# Substitutions at the interface of a minibinder with PurQ

The surface covered by the binder combined glycine-containing loops, exposed aromatic and aliphatic side chains, and a few charged groups. It belonged to PurQ, a subunit of phosphoribosylformylglycinamidine synthase from Alkaliphilus metalliredigens. The binder was an 88-residue protein with four helices.

Target sequence: MRFGIVVFPGSNCDIDCYYVLKDELQQEVEYIWHEEELKEGFDCIILPGGFSYGDYLRCGAVAQFSKVMEGVKVYAHAGGLVVGICNGFQILTEAGLLPGALVRNKGLKFICDTTPLKVTEANSPFTNQYQKGEVIQIPIAHGEGNYVVDEVTLAEMKTKGQILFTYGENPNGSTGDIAGICNEGKNVMGLMPHPERASEALLGNVDGKKFFQSIMHYLEGGKNND

Starting binder sequence: MRKNLTPEEREELREKINEFNRENRKFLEGKMTKEEFRKLRAEEEEFKAEEILDLTDEDFADLFGFSLEEYEKQMAYSKKRYERLLNR

Modelled complex:
Amino acid sequence: MRFGIVVFPGSNCDIDCYYVLKDELQQEVEYIWHEEELKEGFDCIILPGGFSYGDYLRCGAVAQFSKVMEGVKVYAHAGGLVVGICNGFQILTEAGLLPGALVRNKGLKFICDTTPLKVTEANSPFTNQYQKGEVIQIPIAHGEGNYVVDEVTLAEMKTKGQILFTYGENPNGSTGDIAGICNEGKNVMGLMPHPERASEALLGNVDGKKFFQSIMHYLEGGKNND
Amino acid sequence: MRKNLTPEEREELREKINEFNRENRKFLEGKMTKEEFRKLRAEEEEFKAEEILDLTDEDFADLFGFSLEEYEKQMAYSKKRYERLLNR
């Protein structure tokens, strides 16, 4: 499968994603500089982190005006798979591809830890290698991981199976313990935990590897289905 | 509030960012151990916190190639959106 990893100024988890997909999972992986047009032929686009230097306002501005995001929006609206990790999740909410927003942690502190997550929906391109209700351990590292969404939209997301991961021990005040969501079409996903940092045994666990394997499994099935 | 950087200070900062990007690329090329990479990331996080966080909007927009007007427009849009959601 051919993965595109977007590189924004100040991005720091693009390298972790590249290593996991290329070396651990034996996939074709390309970097995409944010000032370049998005090329055709990618099976999945990953936003591993946007600008991480300041508050969410500056991160959103850097991502929103990048040339690559014009192509990412078109790609996502055409049904292409898009994943936003941490600041990449924030970028997707700023672009209107995911509902809600990510704001400062409720405790107003940067959190760097490994936290229990519950898989709340396993019937998606991003979760099909997990079991619903499975508890996994994924690293978090953020100061603006507090997901906020209005009550009407939250209720719709619950009904439509758009909540993919929830925190077992909510670290940041996120609405509904939400750690990761998808859009209604289930082709765009955002999450705050870093599965790319839990995908090899040398990093202490491999609970994040199934995330990338789920995407691979989905793409292999879609390729066979016409 | 910080003063704007001189053009020389902006160029120095841009060069530091480019150096971090080049060093990160060495890891992908297999020219760096994982332990060296972890150290590089820690140094980069300190650099971001010390040098970037307090930039004026003008220096930030210039460093990342935006017109100040467009940057300010995006900031105002995002601020209104987040204020609406936070008041819920």
């Amino acid at each position: 499968m051919r993965f595109g990893i977007v590189v924004f100024p100040g991005s720091n988890c693009d390298i972790d994603c590249y290593y996991v997909l290329k070396d651990e999972l034996q996939q074709e992986v390309e970097y995409i500089w944010h000032e370049e047009e998005l090329k055709e032929g990618f099976d999945c686009i990953i936003l591993p982190g946007g600008f991480s230097y300041g508050d969410y306002l500056r991160c959103g501005a850097v991502a929103q005006f990048s040339k690559v995001m014009e192509g990412v929006k078109v790609y996502a609206h055409a049904g292409g798979l898009v994943v936003g990790i941490c600041n990449g999740f924030q970028i997707l909410t700023e672009a209107g591809l995911l509902p809600g927003a990510l704001v400062r942690n409720k405790g107003l502190k940067f959190i760097c830890d490994t936290t229990p997550l519950k898989v709340t929906e396993a019937n998606s391109p991003f979760t099909n290698q997990y079991q619903k209700g499975e508890v996994i351990q994924i690293p978090i590292a953020h100061g603006e991981g507090n997901y906020v969404v209005d009550e009407v939209t939250l209720a719709e997301m619950k009904t439509k199976g758009q909540i993919l991961f929830t925190y077992g021990e909510n670290p940041n005040g996120s609405t509904g313990d939400i750690a990761g969501i998808c859009n209604e079409g289930k082709n765009v996903m955002g999450l705050m935990p870093h599965p790319e940092r839990a995908s090899e045994a040398l990093l202490g666990n491999v609970d994040g590897k199934k995330f990338f394997q789920s995407i691979m499994h989905y793409l292999e099935g879609g390729k066979n289905n016409d | 509030m910080r003063k704007n950087l001189t053009p020389e200070e902006r160029e120095e900062l841009r060069e530091k960012i480019n150096e971090f990007n080049r060093e990160n690329r060495k890891f992908l090329e297999g020219k760096m151990t994982k332990e060296e990479f972890r150290k590089l990331r820690a140094e980069e996080e300190e650099f971001k916190a010390e040098e970037i966080l307090d930039l004026t909007d003008e220096d930030f927009a210039d460093l990342f190639g935006f017109s100040l007007e467009e940057y300010e427009k995006q900031m105002a849009y995002s601020k209104k959106r987040y204020e609406r959601l936070l008041n819920r």

However plausible, the structures and binding effects described here were computed, not measured. A script chose the substitutions, and each mutant was built from and compared with the best binder so far, termed the working design. All substitutions were in the binder.

## Helices 1 and 2 and the loop before helix 4

The first mutant carried p.Asn24Tyr, replacing a helix 1 asparagine that lay against target Ile15. Checked in silico, it looked like an upgrade and became the working design. Tyr24 contacted target Val7 and hydrogen-bonded to target Asp14, suggesting that its ring and hydroxyl suited this mix of nonpolar and acidic surface.

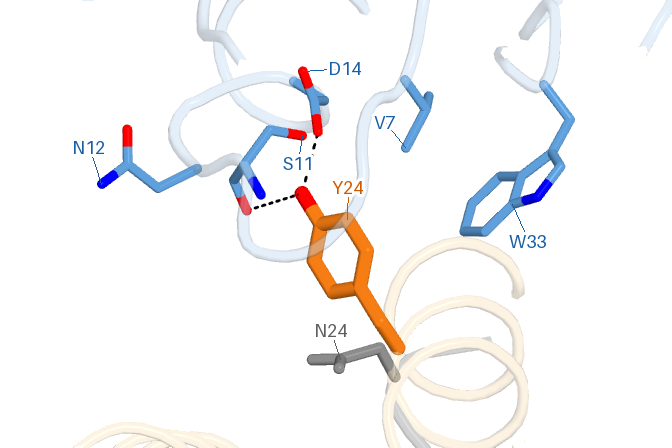
The p.Asn24Tyr site, with the old binder superposed on the new pose, the old side chain in gray, the new in orange, and target residues including Val7, Asp14 and Trp33 in blue. These views use one predicted model apiece and draw its polar contacts as dashes; the discussion ignores those that don't recur across predictions.

In helix 2, p.Glu44Met replaced a glutamate that rested on target Tyr53 and hydrogen-bonded to it. In this model, the mutant was probably a poorer binder and was set aside. Met44 only grazed target Gly10, and binder Ile17 and Phe47 also left target Tyr53, so reduced coverage of that ring may have been responsible.

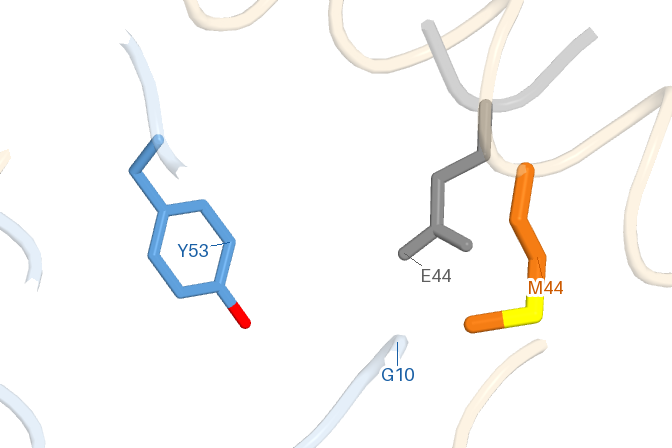
The p.Glu44Met site with target Gly10 and Tyr53.

The loop substitution p.Phe66Trp enlarged a ring that touched target Val62 and Phe65. Under this change, the interface was predicted to become neither stronger nor weaker, and phenylalanine was retained. Trp66 additionally reached target Ala61, but binder Tyr24 lost its contacts with target Val7 and Asp14; gains and losses may have cancelled.

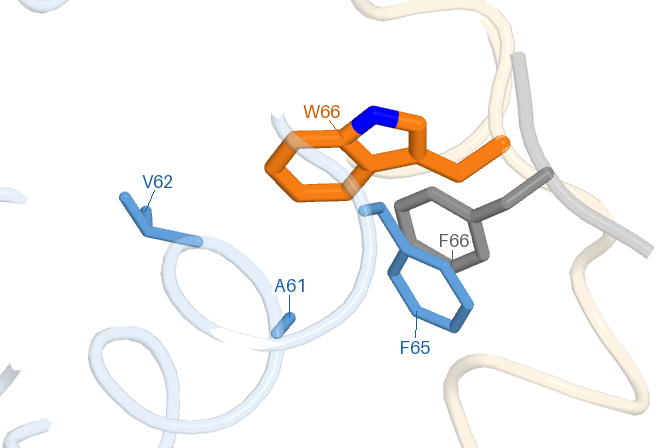
The p.Phe66Trp site with target Ala61, Val62 and Phe65.

The next mutant combined p.Phe47Leu, p.Lys48Phe and p.Phe66Tyr. In helix 2, Phe47 and Lys48 had touched target Tyr53, with the lysine also hydrogen-bonding to target Ser52, while Phe66 had met target Val62 and Phe65. Following these substitutions, the binder was expected to hold about as tightly as before, and none was kept. Leu47 had no stable partner, Phe48 covered target Pro9, Gly10 and Tyr53, and Tyr66 met target Ala61 and Phe65. New nonpolar contact possibly offset the lost hydrogen bonds.

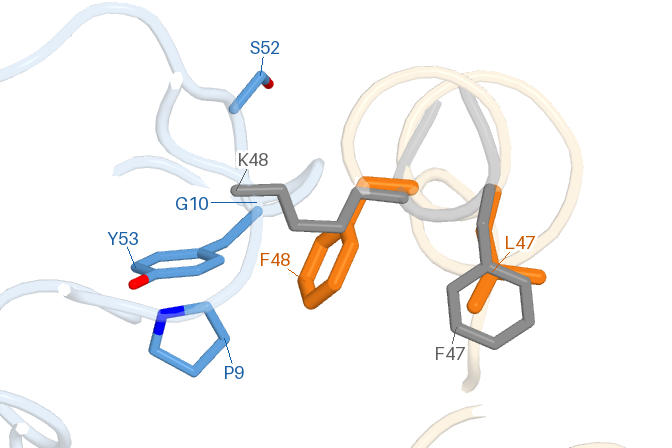
The p.Lys48Phe and p.Phe47Leu sites with target Pro9, Gly10, Ser52 and Tyr53, the old binder superposed on the new pose.

## Helix 4 and the other helical contacts

In helix 1, p.Phe20Met and p.Arg25Tyr altered residues that had brushed target Tyr53 and lain on target Trp33, respectively. They came with p.Tyr82Trp in helix 4, where tyrosine had contacted target Tyr56, Leu57, Ala101 and Val103 and hydrogen-bonded to target Glu94. Against the working design, this mutant lost on predicted binding and was discarded. It could not be placed reliably on the target, so contacts offered no explanation.

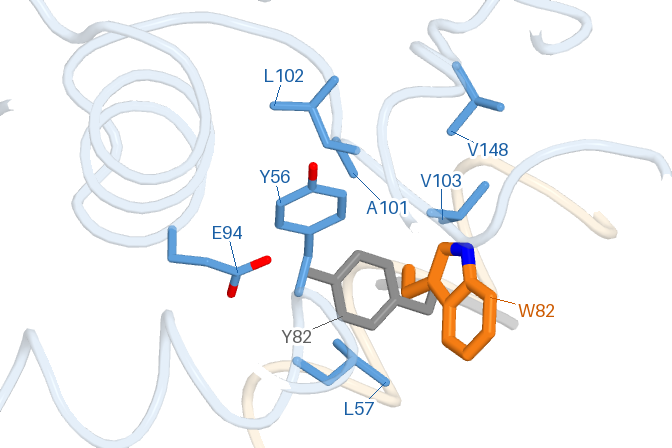
The p.Tyr82Trp site with target residues including Tyr56, Leu57, Glu94 and Val103.

Also in helix 4, p.Glu70Gly removed a side chain that leaned on target Phe65. On computational assessment it looked like a downgrade and was not kept. The bound arrangement was uncertain, but glycine offers little packing surface and tends to destabilize helices, either of which could have mattered.

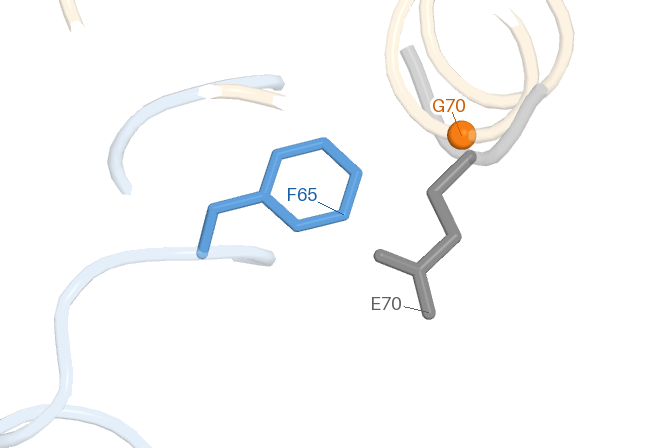
The p.Glu70Gly site with target Phe65.

The substitutions p.Arg41Phe, p.Phe60Tyr and p.Tyr71Glu spanned helices 2, 3 and 4. Arg41 had touched target Gly10 and hydrogen-bonded to the target Ser11 backbone; Phe60 had sat among target Phe51, Tyr53, Arg58 and Val62; and Tyr71 had hydrogen-bonded to target Arg58. In the model, the combination left the binder worse at binding and was rejected. No dependable pose emerged. Removing two hydrogen-bonding side chains or adding a hydroxyl to a largely nonpolar site might have contributed, but these effects were not separated.

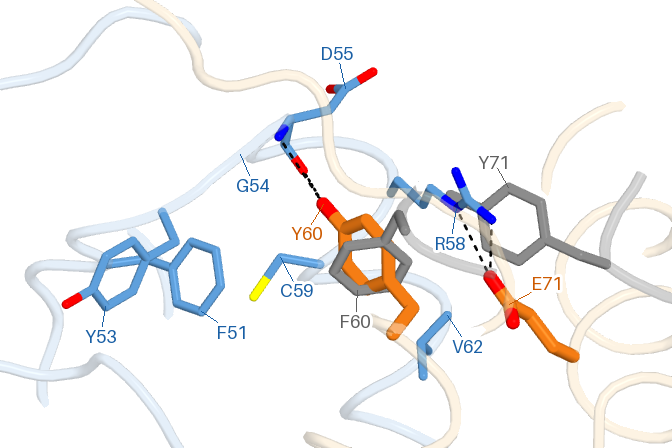
The p.Phe60Tyr and p.Tyr71Glu sites with target residues including Phe51, Tyr53, Arg58 and Val62, the old binder superposed on the new pose.

Near the end of helix 4, p.Leu85Phe replaced a leucine lying over target Gly100 and Ala101. Under this substitution, the computed strength of the interface was essentially unchanged, and leucine stayed. Phe85 kept both contacts and added target Val148 and Val149, suggesting that leucine already supplied the useful packing there.

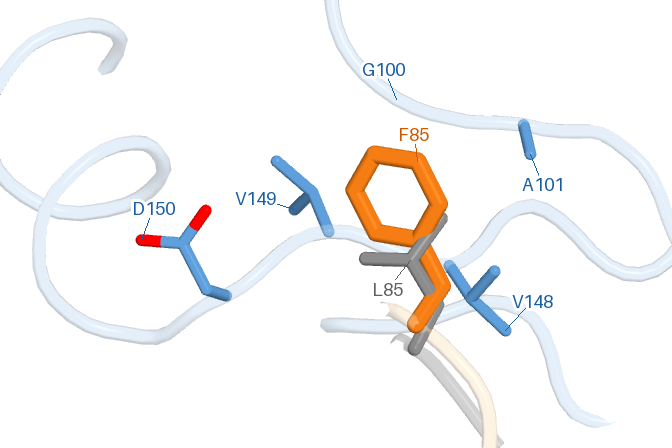
The p.Leu85Phe site with target Gly100, Ala101, Val148, Val149 and Asp150.

Another mutant joined p.Arg41Gln, p.Glu70Met and p.Lys79Phe. Arg41 had engaged target Gly10 and Ser11, while Glu70 and Lys79 in helix 4 had rested on target Phe65 and Leu57, respectively. Following these changes, the binder was predicted to bind less tightly, and they were dropped. Without a trustworthy bound structure, the cause remained unresolved.

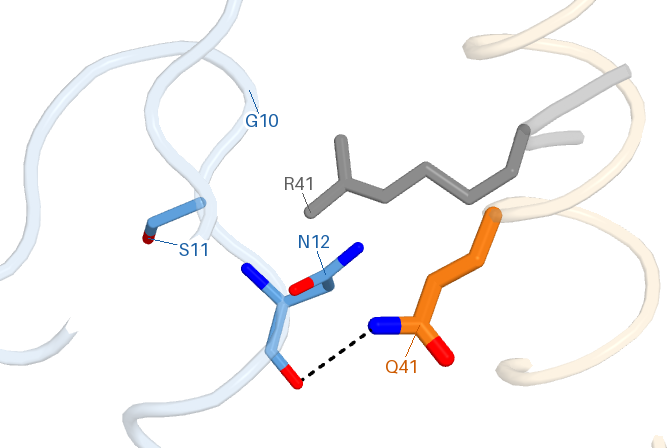
The p.Arg41Gln site with target Gly10, Ser11 and Asn12.

## Contacts with the target's N-terminal region and accompanying sites

In helix 1, p.Phe27Val shortened a residue that contacted target Ile15. Against the working design, it lost on modelled binding and was not retained. Its placement was uncertain, although valine's shorter reach and lower helix propensity were plausible causes.

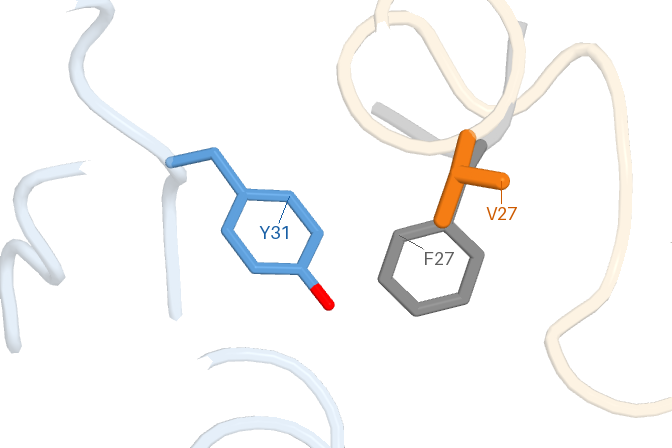
The p.Phe27Val site with target Tyr31, the old binder superposed on the new pose.

The reversion p.Tyr24Asn was tested with p.Arg41Lys and p.Lys48Leu. Tyr24 had engaged target Val7 and Asp14, Arg41 target Gly10 and Ser11, and Lys48 target Ser52 and Tyr53. Checked in silico, the set looked like an improvement, and all three entered the working design. Asn24 lay on target Trp33, Lys41 hydrogen-bonded to the backbone of target Phe8 and Ser11, and Leu48 rested on target Tyr53. Binder Arg38 also gained a salt bridge to target Asp16. Lysine can donate hydrogen bonds to exposed loop carbonyls and leucine suits an aromatic face, but the benefit may have arisen from a joint resettling of helices 1 and 2.

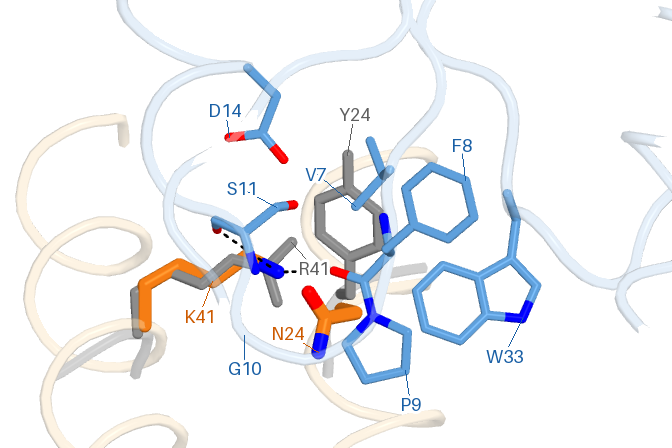
The p.Arg41Lys and p.Tyr24Asn sites with target residues including Phe8, Ser11, Asp14 and Trp33, the old binder superposed on the new pose.

The helix 2 substitutions p.Lys34Trp and p.Arg38Trp accompanied p.Tyr82Phe. Lys34 had touched target Tyr19, Arg38 target Ile15 and Asp16, and Tyr82 target Leu57, Glu94, Ala101 and Val103. In this model, the mutant appeared worse at binding and was set aside. Trp34 stayed on target Tyr19, Trp38 met target Asp16 and Arg197, and Phe82 kept its neighbours and added target Tyr56. The salt bridge to target Asp16 and the hydrogen bond from position 82 to target Glu94 were gone; these losses or the added bulk could have been responsible.

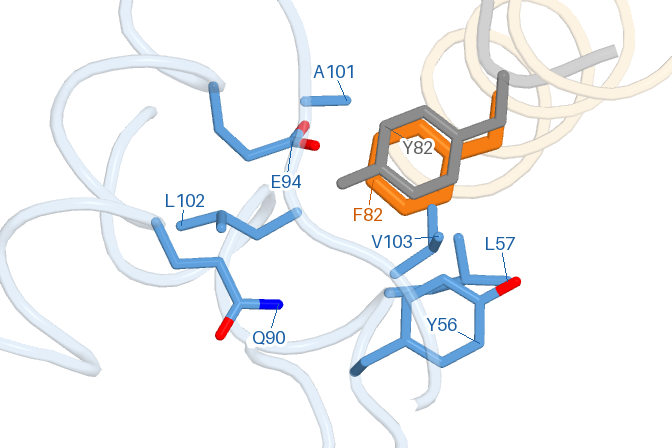
The p.Tyr82Phe site with target residues including Tyr56, Leu57, Glu94 and Val103.

The combination of p.Asn21Gln, p.Lys41Arg and p.Asp57Ala altered, respectively, a helix 1 contact with target Trp33, the donor to the target Phe8 and Ser11 backbone, and a helix 3 salt bridge with target Arg58. Under these substitutions, the predicted interface was about as strong as before, and none was adopted. Gln21 and Arg41 preserved the earlier contacts, whereas Ala57 scarcely reached target Arg58. A new salt bridge from Arg41 to target Asp14 may have compensated.

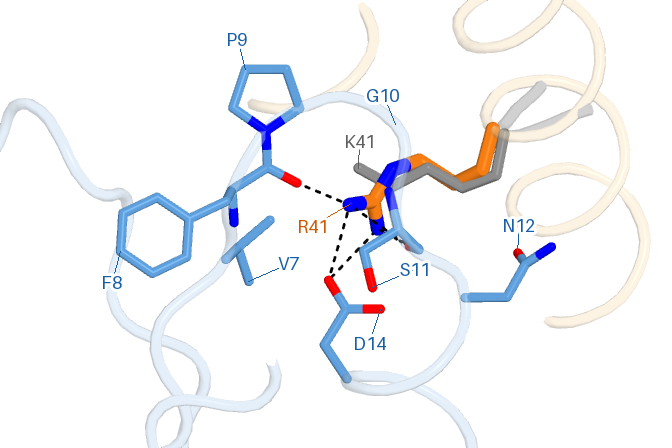
The p.Lys41Arg site with target residues including Phe8, Ser11 and Asp14.

The single substitution p.Lys41Ser shortened the same donor to target Phe8 and Ser11. Following it, the binder was expected to bind about as tightly as the working design, which kept lysine. Ser41 still hydrogen-bonded to the target Ser11 backbone, suggesting that a small donor could suffice.

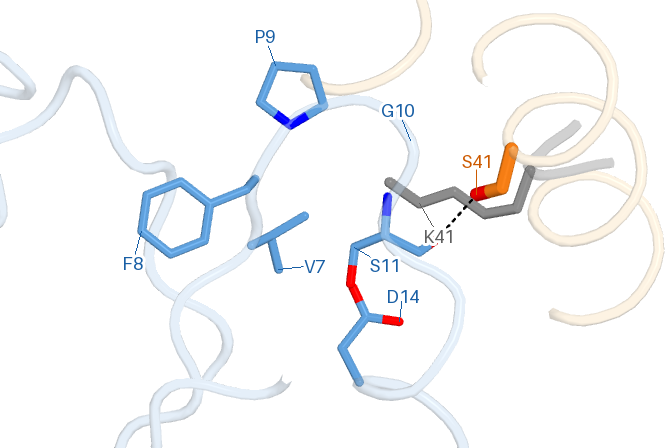
The p.Lys41Ser site with target residues including Phe8, Gly10 and Ser11.

## The central aromatic surface and its flanks

The next mutant carried p.Phe66Tyr, p.Gln74Ala and p.Tyr82Leu. Phe66 had contacted target Val62 and Phe65, Gln74 in helix 4 had skimmed target Gln64, Phe65 and Glu94, and Tyr82 had engaged target Leu57, Glu94, Ala101 and Val103. Against the working design, the mutant roughly tied on predicted binding and was not carried forward. Tyr66 kept both partners, Ala74 touched target Phe65, and Leu82 met target Tyr56 and Val103. The hydrogen bond from Tyr82 thus seemed dispensable in this combination.

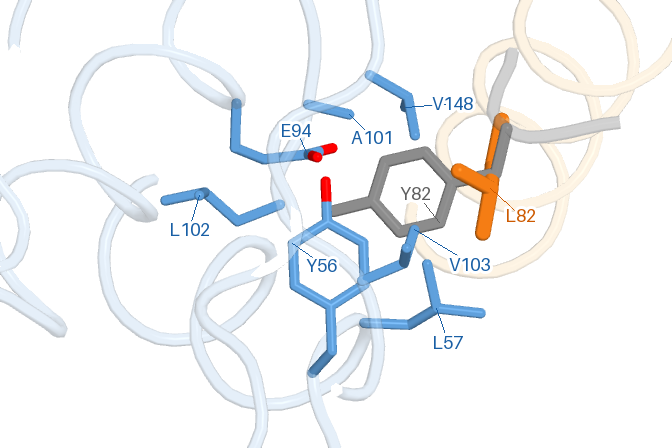
The p.Tyr82Leu site with target residues including Tyr56, Glu94 and Val103.

In helix 2, p.Glu45Tyr replaced a glutamate in marginal contact with target Asn12. Assessed computationally, it made no clear difference, and glutamate remained. Tyr45 reached target Gly50 and Phe51, a gain perhaps balanced by losses elsewhere, including that between binder Phe64 and target Tyr53.

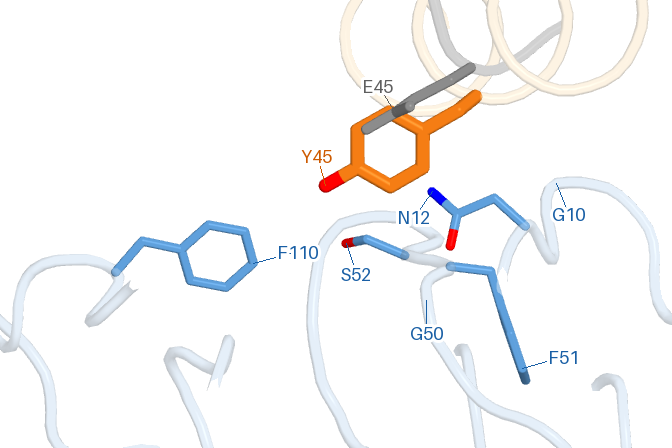
The p.Glu45Tyr site with target residues including Asn12, Gly50 and Phe51.

In helix 3, p.Phe64Tyr added a hydroxyl to a ring lying against target Tyr53. In the model, this probably impaired binding, and it was not kept. Tyr64 maintained the contact, but hydrogen bonds from binder Tyr71 to target Arg58 and from binder Tyr82 to target Glu94 disappeared while others formed. The local contact did not explain the result.

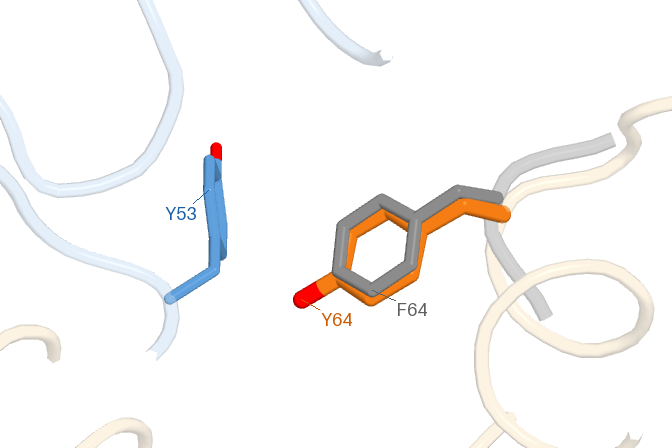
The p.Phe64Tyr site with target Tyr53.

The substitutions p.Lys34His, p.Met75Leu and p.Tyr82Leu involved both flanks. Lys34 had touched target Tyr19, Met75 in helix 4 target Leu57, and Tyr82 target Leu57, Glu94, Ala101 and Val103. Under this combination, the interface was predicted to become far stronger, and all three were retained. His34 contacted target Tyr18, Tyr19 and Tyr31, hydrogen-bonding to the last, and binder Leu28 gained target Ile32. Leu75 stayed on target Leu57, while Leu82 kept only target Val103. A compact, polar ring plausibly suited the tyrosine cluster, and p.Tyr82Leu had earlier appeared in a neutral mutant, but no substitution was tested alone and the credit belonged to the set.

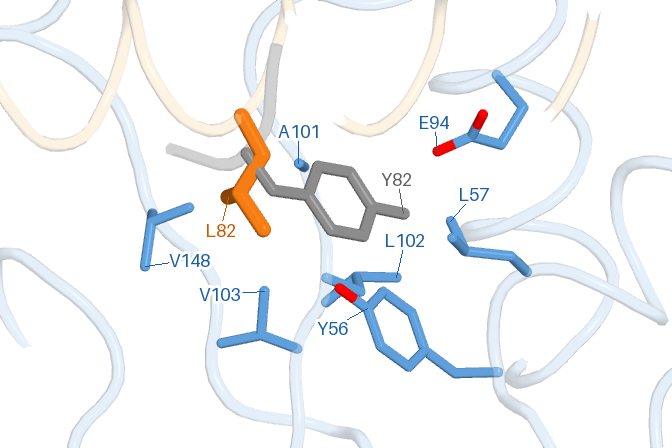
The p.Tyr82Leu site with target residues including Leu57, Glu94, Ala101 and Val103.

## The whole interface

This last mutant was the best overall and was predicted to bind far better than the starting design, with moderate confidence in the modelled interface. It differed from the start by p.Lys34His, p.Arg41Lys, p.Lys48Leu, p.Met75Leu and p.Tyr82Leu.

Final binder sequence: MRKNLTPEEREELREKINEFNRENRKFLEGKMTHEEFRKLKAEEEEFLAEEILDLTDEDFADLFGFSLEEYEKQLAYSKKRLERLLNR

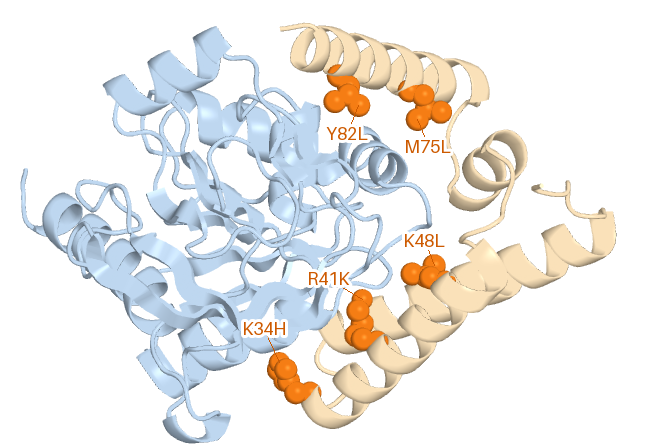
The final complex, with the target in pale blue, the binder in pale orange and side chains differing from the start as orange spheres.

Along the target's N-terminal region, the predictions favored histidine at binder position 34 against the tyrosine cluster, phenylalanine at 27, arginine at 38 opposite target Asp16, and a hydrogen-bond donor at 41 for the target Ser11 backbone. Lysine and serine performed similarly there, as did arginine within a combination.

At the centre, the favored design covered target Tyr53 with nonpolar binder residues Leu48, Phe60 and Phe64, and met target Arg58 with binder Asp57 and Tyr71. Along helix 4, leucines at 75, 82 and 85 covered target Leu57, Val103 and Ala101, while binder Ser78 and Arg81 supplied polar partners for target Glu94. Support for all five retained substitutions came from combinations.

The predictions argued against valine at binder position 27 and glycine at 70, and less firmly against methionine at 44 and tyrosine at 64. Combinations placing tryptophan at 34, 38 or 82, or phenylalanine or glutamine at 41, were also disfavored. Larger aromatic residues at 45, 66 and 85 added contacts without a predicted benefit, so well-matched side chains were favored over bulk alone.